Mutating a minibinder against a bacterial polyketide cyclase

The starting design is a helical minibinder of 65 residues that sits on a largely hydrophobic surface of a bacterial polyketide cyclase. All structures and outcomes here are computed from modelled interfaces, not measured.

Target sequence: MAGLVERDGGGGVSVVEVLAEIEAPPERVWAVVSDPRKLSHWDRHVESVAGVPAAGLAEGTRYTTVMRFVAVRGHVAAEVLAFEPPHRAVIRLTGLLDAVVTTTVEPLPGERSLLKHVVDYHFRGGVLGDFAARSLQLLGGAQLVLRHGTLAQKREIERGAGG

Starting design: SLEEELDGIMEEALKLVSEGKDKEAIRELAKRVMEVAKKSGATDEDTEFILGVLLNGLLLRIENQ

Predicted structure:
Amino acid sequence: MAGLVERDGGGGVSVVEVLAEIEAPPERVWAVVSDPRKLSHWDRHVESVAGVPAAGLAEGTRYTTVMRFVAVRGHVAAEVLAFEPPHRAVIRLTGLLDAVVTTTVEPLPGERSLLKHVVDYHFRGGVLGDFAARSLQLLGGAQLVLRHGTLAQKREIERGAGG
Amino acid sequence: SLEEELDGIMEEALKLVSEGKDKEAIRELAKRVMEVAKKSGATDEDTEFILGVLLNGLLLRIENQ
């Protein structure tokens, strides 16, 4: 069962959190959700991802994403701050968007998992950027994007896992 | 202050959406954000990005009512 929880991260930082129960063991969930090369499959605002090593991510890995919002496009640099398969990853995003994405996978009884994504984000531009972050939170846009992406991950995993 | 001007912009846009005036909400949000961005001295790049994000968010809200 997918849960939607929003929390204020304090001090002008917007926080979005989504939880989903997935009918697959943690390792199968991790294989999908830890691969940034698939980001464009789940988030329509991701145009491309470049620089991911063939062996995948590890702490300290750096890669780049290109994001698009309506007609605006920009580069966002990613750095893996923590990578603890199959349970936890923390990725810092910098550039047009500054964010920290924390992804966790916890086992549940019956070959199931609890997937959680927490995104702390803000925009440059001072007062205007702070307004944009608060407004996006009020609109539910960031929550909607994260929820849609998380459900897409769930569907992909469960098709492969046989449910 | 700029903060005070900004505080009302999104609330007014959402009010217009609640009244079924979606196109007016989009136009008014864009207009007022552009006006505040000019006063704040924000760069064209930051302004365009912020406006894109806000308009995208408003459109998603309208689509998912």
């Amino acid at each position: 069962m997918a849960g939607l929880v929003e929390r204020d991260g304090g001090g002008g930082v917007s926080v979005v959190e989504v939880l989903a129960e997935i009918e697959a063991p943690p390792e199968r969930v991790w294989a999908v959700v830890s691969d940034p090369r698939k980001l464009s499959h789940w988030d329509r605002h991701v145009e491309s991802v470049a620089g991911v090593p063939a062996a995948g991510l590890a702490e300290g890995t750096r890669y780049t994403t290109v994001m698009r919002f309506v007609a605006v496009r920009g580069h966002v640099a990613a750095e893996v701050l923590a990578f603890e398969p199959p349970h936890r990853a923390v990725i810092r995003l910098t550039g047009l968007l500054d964010a920290v994405v924390t992804t966790t996978v916890e086992p549940l009884p019956g070959e199931r998992s609890l997937l959680k994504h927490v995104v702390d984000y803000h925009f440059r531009g001072g007062v205007l950027g702070d307004f944009a972050a608060r407004s996006l939170q009020l609109l539910g846009g960031a929550q909607l994007v994260l929820r849609h992406g998380t459900l897409a991950q769930k569907r992909e995993i469960e098709r492969g896992a046989g449910g | 202050s700029l903060e005070e001007e900004l505080d009302g912009i999104m609330e007014e846009a959402l009010k217009l959406v609640s009244e079924g005036k979606d196109k007016e909400a989009i136009r008014e949000l864009a207009k007022r954000v552009m006006e505040v961005a000019k006063k704040s001295g924000a760069t064209d790049e930051d302004t365009e990005f912020i406006l894109g994000v806000l308009l995208n968010g408003l459109l998603l809200r309208i689509e998912n009512q």

The binder's first three helices lie against target V127, F131, L138 and L139. Its fourth helix places F49, I50, V53 and L54 among target F69, F123, L128, A132 and L136. Binder D7 forms a salt bridge with target R134, and binder N56 hydrogen-bonds to target H45. Each step mutates the running best, initially this design.

Step 1, I50->L with V53->T, comes out far behind in the prediction. Binder I50 originally rests on target L128 and A132, and V53 on target F69, F123 and L136, but the variant cannot be placed reliably. A reshaped side chain or a hydroxyl among nonpolar neighbours may be responsible.

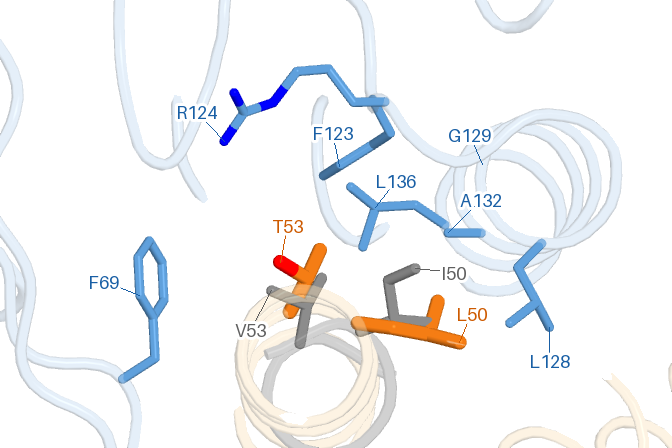
V53->T and I50->L near target F69, F123, L128 and L136, with old side chains gray, new ones orange and target residues blue. Each close-up shows one of several predicted models, with close polar atoms joined by dashes; only those that persist from model to model count as bonds in the text.

Step 2 combines E3->M, V33->P and R61->I and is predicted to impair binding severely. The original residues touch target V127, F131 and the backbone of L138 and L139, respectively. No dependable pose emerges, possibly because proline disrupts the third helix.

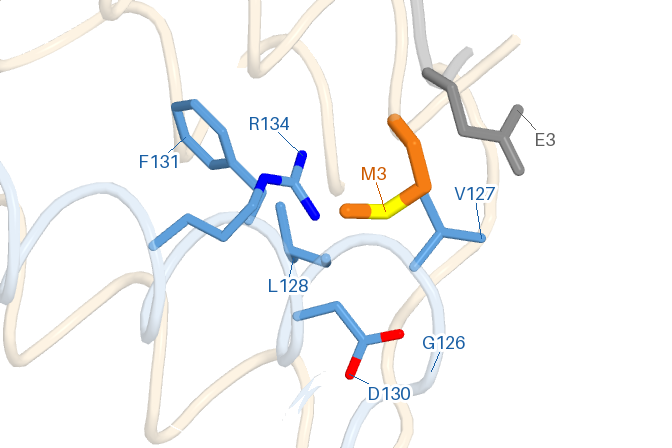
E3->M near target V127 and D130, with the variant laid onto the earlier design's pose.

Step 3, D7->F with G52->E, comes out behind in the prediction. Binder E52 gains backbone hydrogen bonds to target V70 and A71, while F7 leans on target R134 without the former salt bridge. That loss, along with binder I9 leaving target F131, may outweigh the gains.

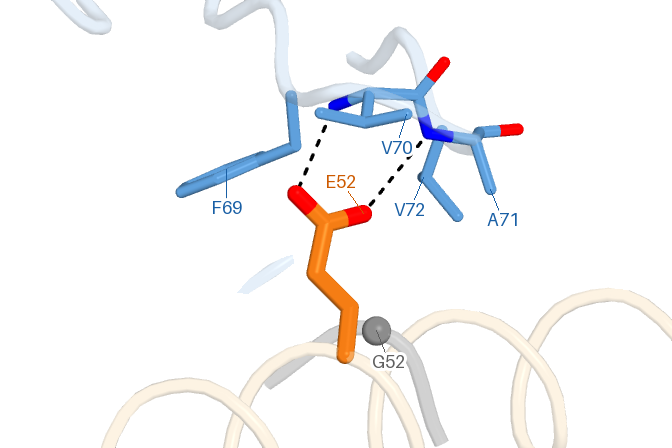
G52->E beside target F69, V70, A71 and V72.

Step 4 makes V33->I and G57->A and is predicted to improve binding, so both mutations enter the running best. Binder I33 keeps the contact with target F131, and A57 meets target L139, which glycine only grazed. Each adds a little nonpolar bulk, and alanine also favors a helix, but their contributions cannot be separated. Binder E45 and D46 also gain contacts with target R124.

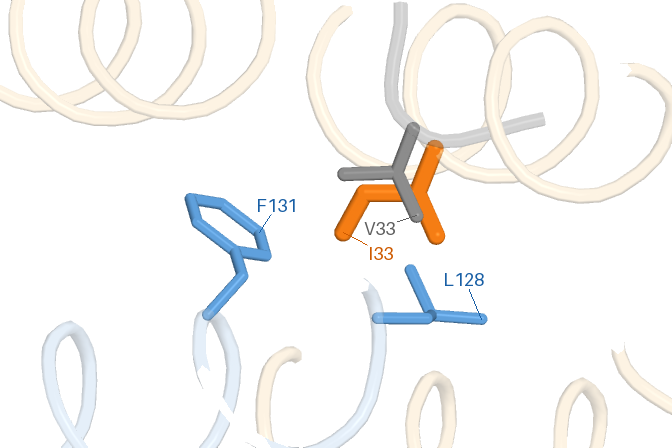
V33->I beside target L128 and F131.

In step 5, L2->Y, D7->K and M10->L put the design far behind in the prediction. Binder Y2 gains no real contact, and L10 lacks methionine's reach to target F131. Binder K7 removes the salt bridge with target R134 by reversing the charge, a plausible cost.

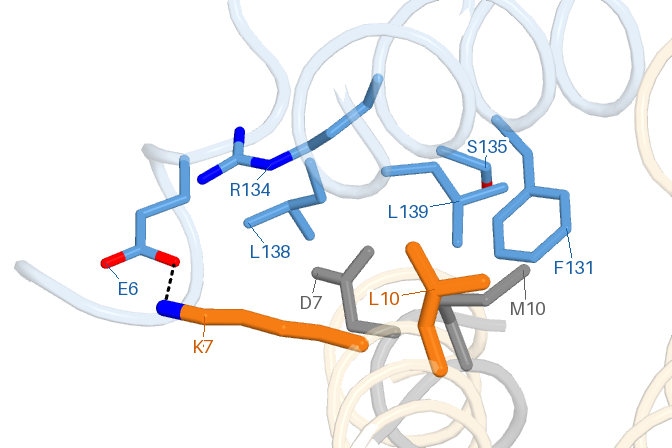
M10->L and D7->K near target F131, R134, S135 and L138.

Step 6 introduces F49->M, A57->L and L58->R, which are predicted to impair binding greatly. Beforehand, binder F49 nestles among target F69, L96, L97 and F123, with A57 and L58 near target L139. The variant has no trustworthy placement, so the lost ring, crowding and a charge beside leucine all remain possible causes.

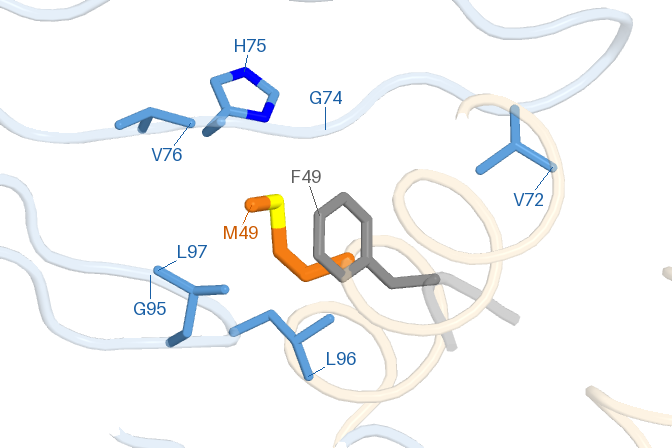
F49->M near target V72, G74, L96 and L97.

Step 7, with L2->F, T47->S and L60->E, comes out about level in the prediction and is not kept. Binder F2 reaches target V127, and E60 trades packing on target L144 for a salt bridge with R44 and a hydrogen bond to H45. Binder S47 largely loses target L128, and binder E63 loses its own bridge to R44, so gains and losses may cancel.

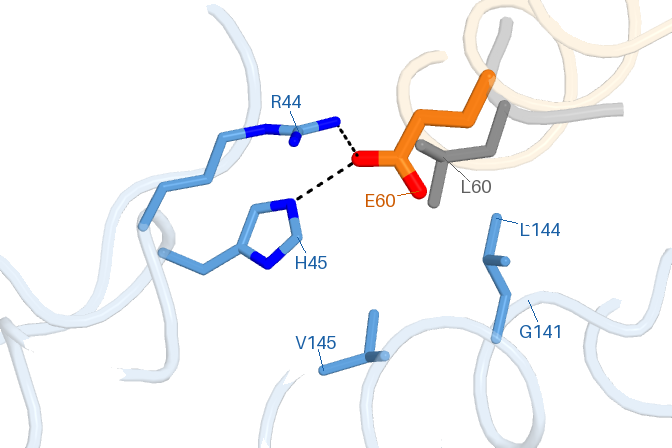
L60->E near target R44, H45 and L144.

In step 8, D46->N, E48->I and I50->V come out far behind in the prediction. The mutations neutralize the acid paired with target R124, replace the residue on target V72 and shorten the one against target L128 and A132. With the new pose uncertain, none can be singled out.

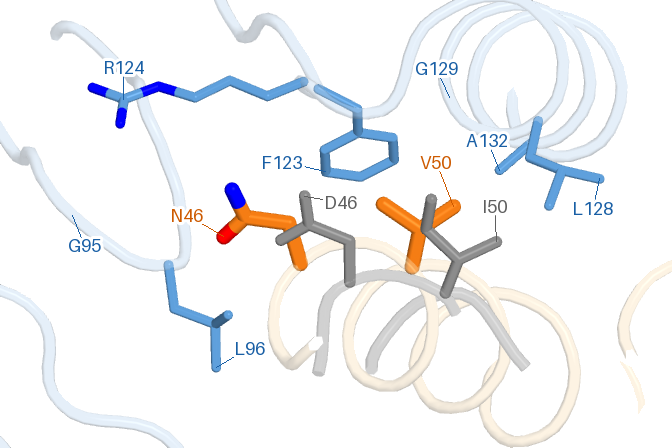
I50->V and D46->N near target R124, L128 and A132.

Step 9 pairs N56->D with R61->V and is predicted to impair binding sharply. Binder D56 keeps the hydrogen bond to target H45 and adds a salt bridge with R44, though it leaves F69. Binder V61 touches target L139 but cannot donate arginine's hydrogen bond to that backbone, which may matter more.

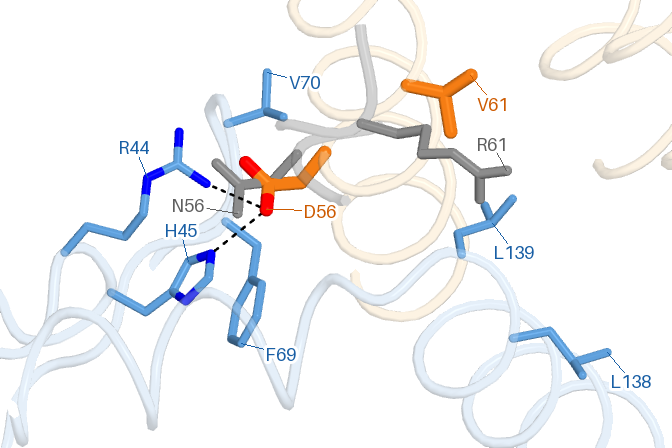
N56->D and R61->V near target R44, H45, L138 and L139.

Step 10, comprising L55->I, N56->D and L60->F, comes out ahead in the prediction and becomes the running best. Binder I55 closes onto target V70, D56 bridges to target R44 while retaining H45 and F69, and F60 spans target R44 and L144. Aspartate is thus acceptable in this setting, which casts suspicion on R61->V in step 9.

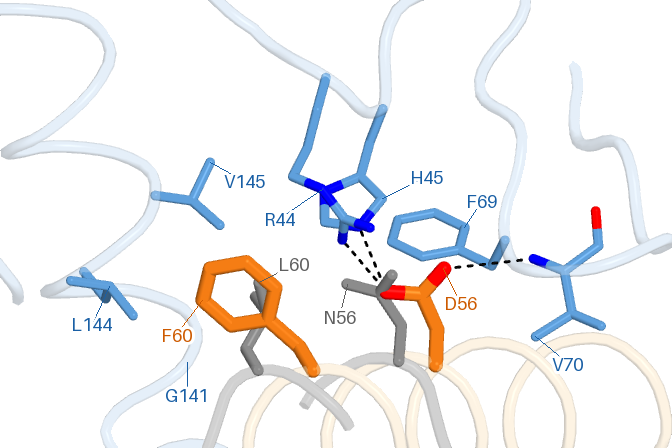
N56->D and L60->F near target R44, H45, F69 and L144.

Step 11 applies E3->Y, V53->Y and F60->E and falls far behind in the prediction. Binder Y3 adds a hydrogen bond to target D130, and E60 exchanges ring packing for a salt bridge with target R44. Binder Y53 meets target F69, F123 and L136 just as valine did. It may be too bulky there, but the contacts do not establish a cause.

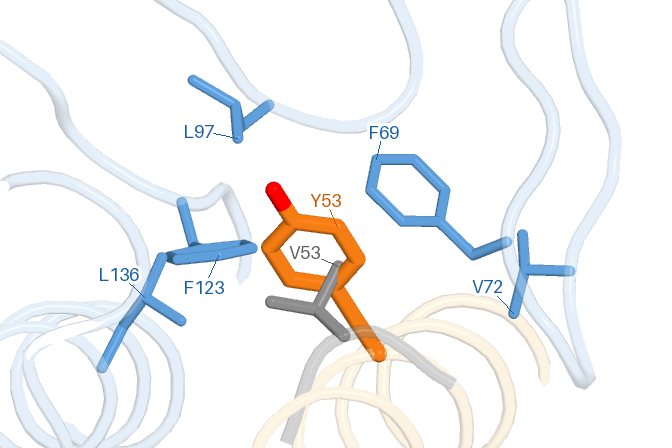
V53->Y among target F69, F123 and L136.

In step 12, I9->N and T47->V are predicted to impair binding heavily. Binder N9 gives up isoleucine's packing against target F131, and V47 scarcely reaches target L128, where threonine made contact. Both losses plausibly loosen the hold on this helical stretch of the target.

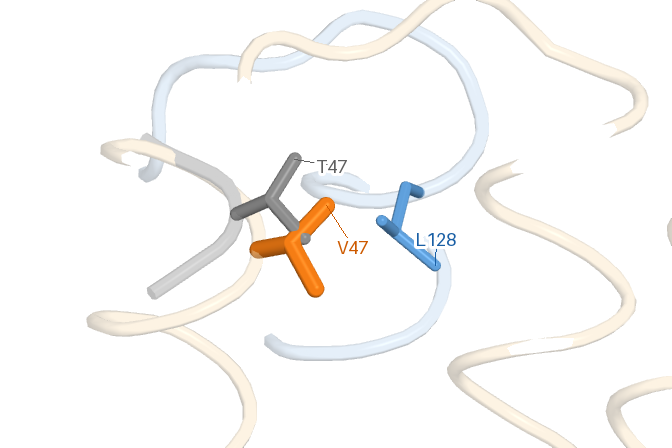
T47->V beside target L128.

Step 13, L6->R with I33->V and L54->V, lands far behind in the prediction. Binder R6 leaves target V127 and L128 and brings a positive charge close to target R134. The shorter V33 loses target L128, and V54 loses target F131 and A132. Repulsion and thinner packing probably both contribute.

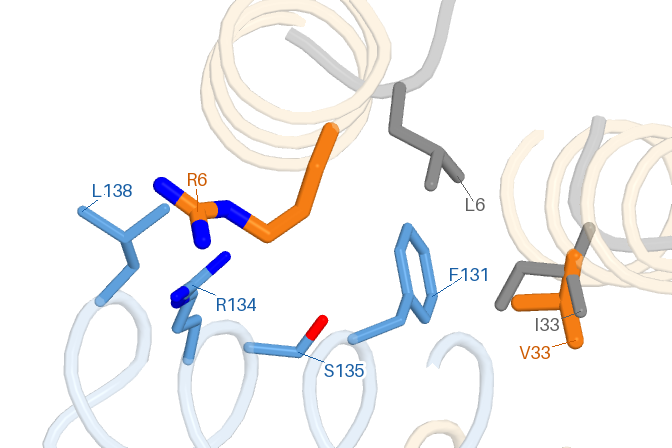
L6->R and I33->V near target F131 and R134, with the old binder laid onto the new pose.

Step 14 makes L2->I and F60->E and is predicted to improve binding, so both are carried forward. Binder I2 settles on target V127, which leucine only brushed. Binder E60 forms a salt bridge with target R44 while still touching L144, a combination absent in steps 7 and 11. That dual role may help, although its effect is not isolated from that of I2.

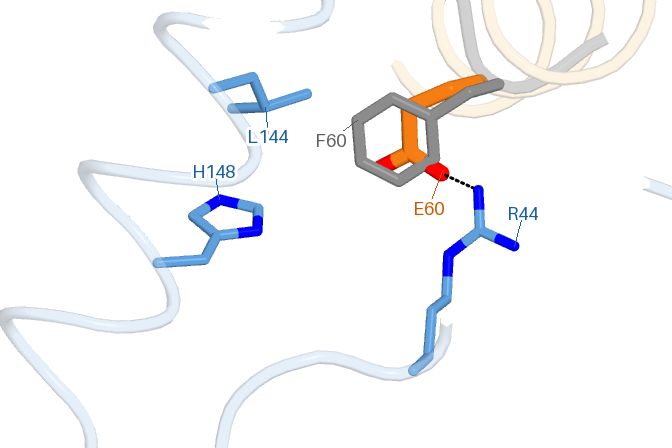
F60->E near target R44, L144 and H148.

With E60->F and R61->V, step 15 comes out far behind in the prediction. Binder F60 spreads over target R44, L144, V145 and H148 but forfeits the salt bridge. Binder V61 touches target L144, whereas arginine only skimmed L138 and L139. Farther away, binder L6 loses target V127 and L128, suggesting a shift in the pose.

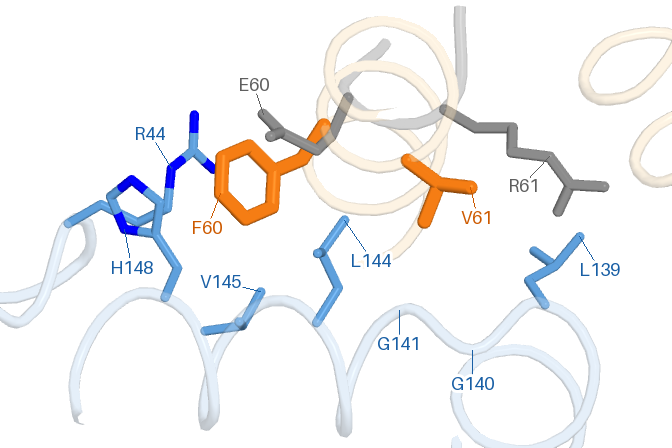
E60->F and R61->V near target R44, L139, L144 and H148.

Step 16, G52->A with E60->F, is predicted to impair binding. Binder A52 makes firmer contact with target F69 and V72, and F60 again widens its packing. However, salt bridges from binder positions 60 and 45 to target R44 and R124 disappear, and the extra packing apparently does not compensate.

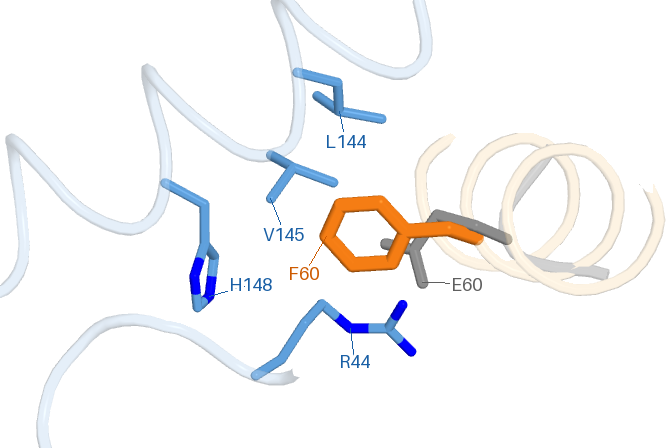
E60->F near target R44, L144, V145 and H148.

Step 17 combines L14->V, A37->G and R61->V and comes out far behind in the prediction. Binder V14 loses most of leucine's contact with target L138 and L139. Binder positions 37 and 61 touch the target only lightly before and after, though glycine and valine may destabilize their helices.

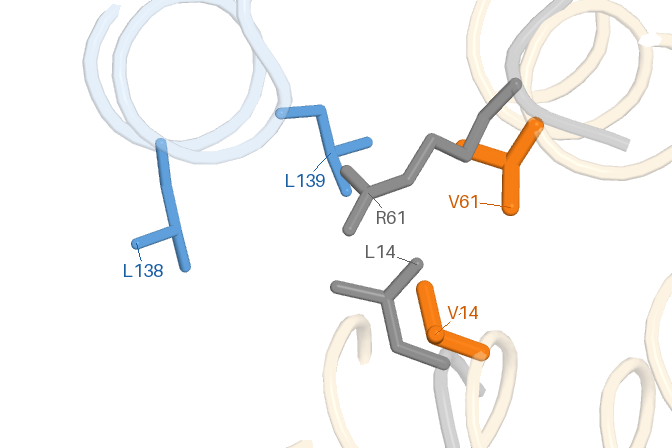
L14->V and R61->V near target L138 and L139.

The overall best is the design from step 14, carrying L2->I, V33->I, L55->I, N56->D, G57->A and L60->E. It comes out far ahead of the start in the prediction, with a confidently modelled interface.

Final design: SIEEELDGIMEEALKLVSEGKDKEAIRELAKRIMEVAKKSGATDEDTEFILGVLIDALLERIENQ

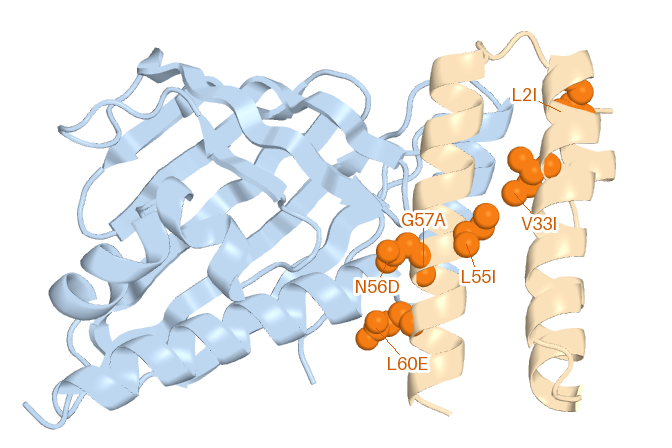
The final complex, with the target pale blue, the binder pale orange and side chains that differ from the start as orange spheres.

Against this target, the predictions favor a closely fitted hydrophobic centre, with binder F49, I50, V53 and L54 covering the surface around target F69, F123, A132 and L136. Binder I2, L6, I9, M10, L14 and I33 extend that cover from target V127 to L139, while I55 and the small A57 meet target V70 and L139. Around this centre they favor acids: binder E45 and D46 facing target R124, and binder D56 and E60 facing target R44.

The predictions disfavor variants with polar or shortened side chains in the hydrophobic patch, a large ring at binder position 53, positive charge near target R134, or proline in the third helix. Every variant replacing binder R61 also falls far behind, although its faint contacts in later designs do not explain why. Because mutations always come in groups, each preference for a single position remains an inference.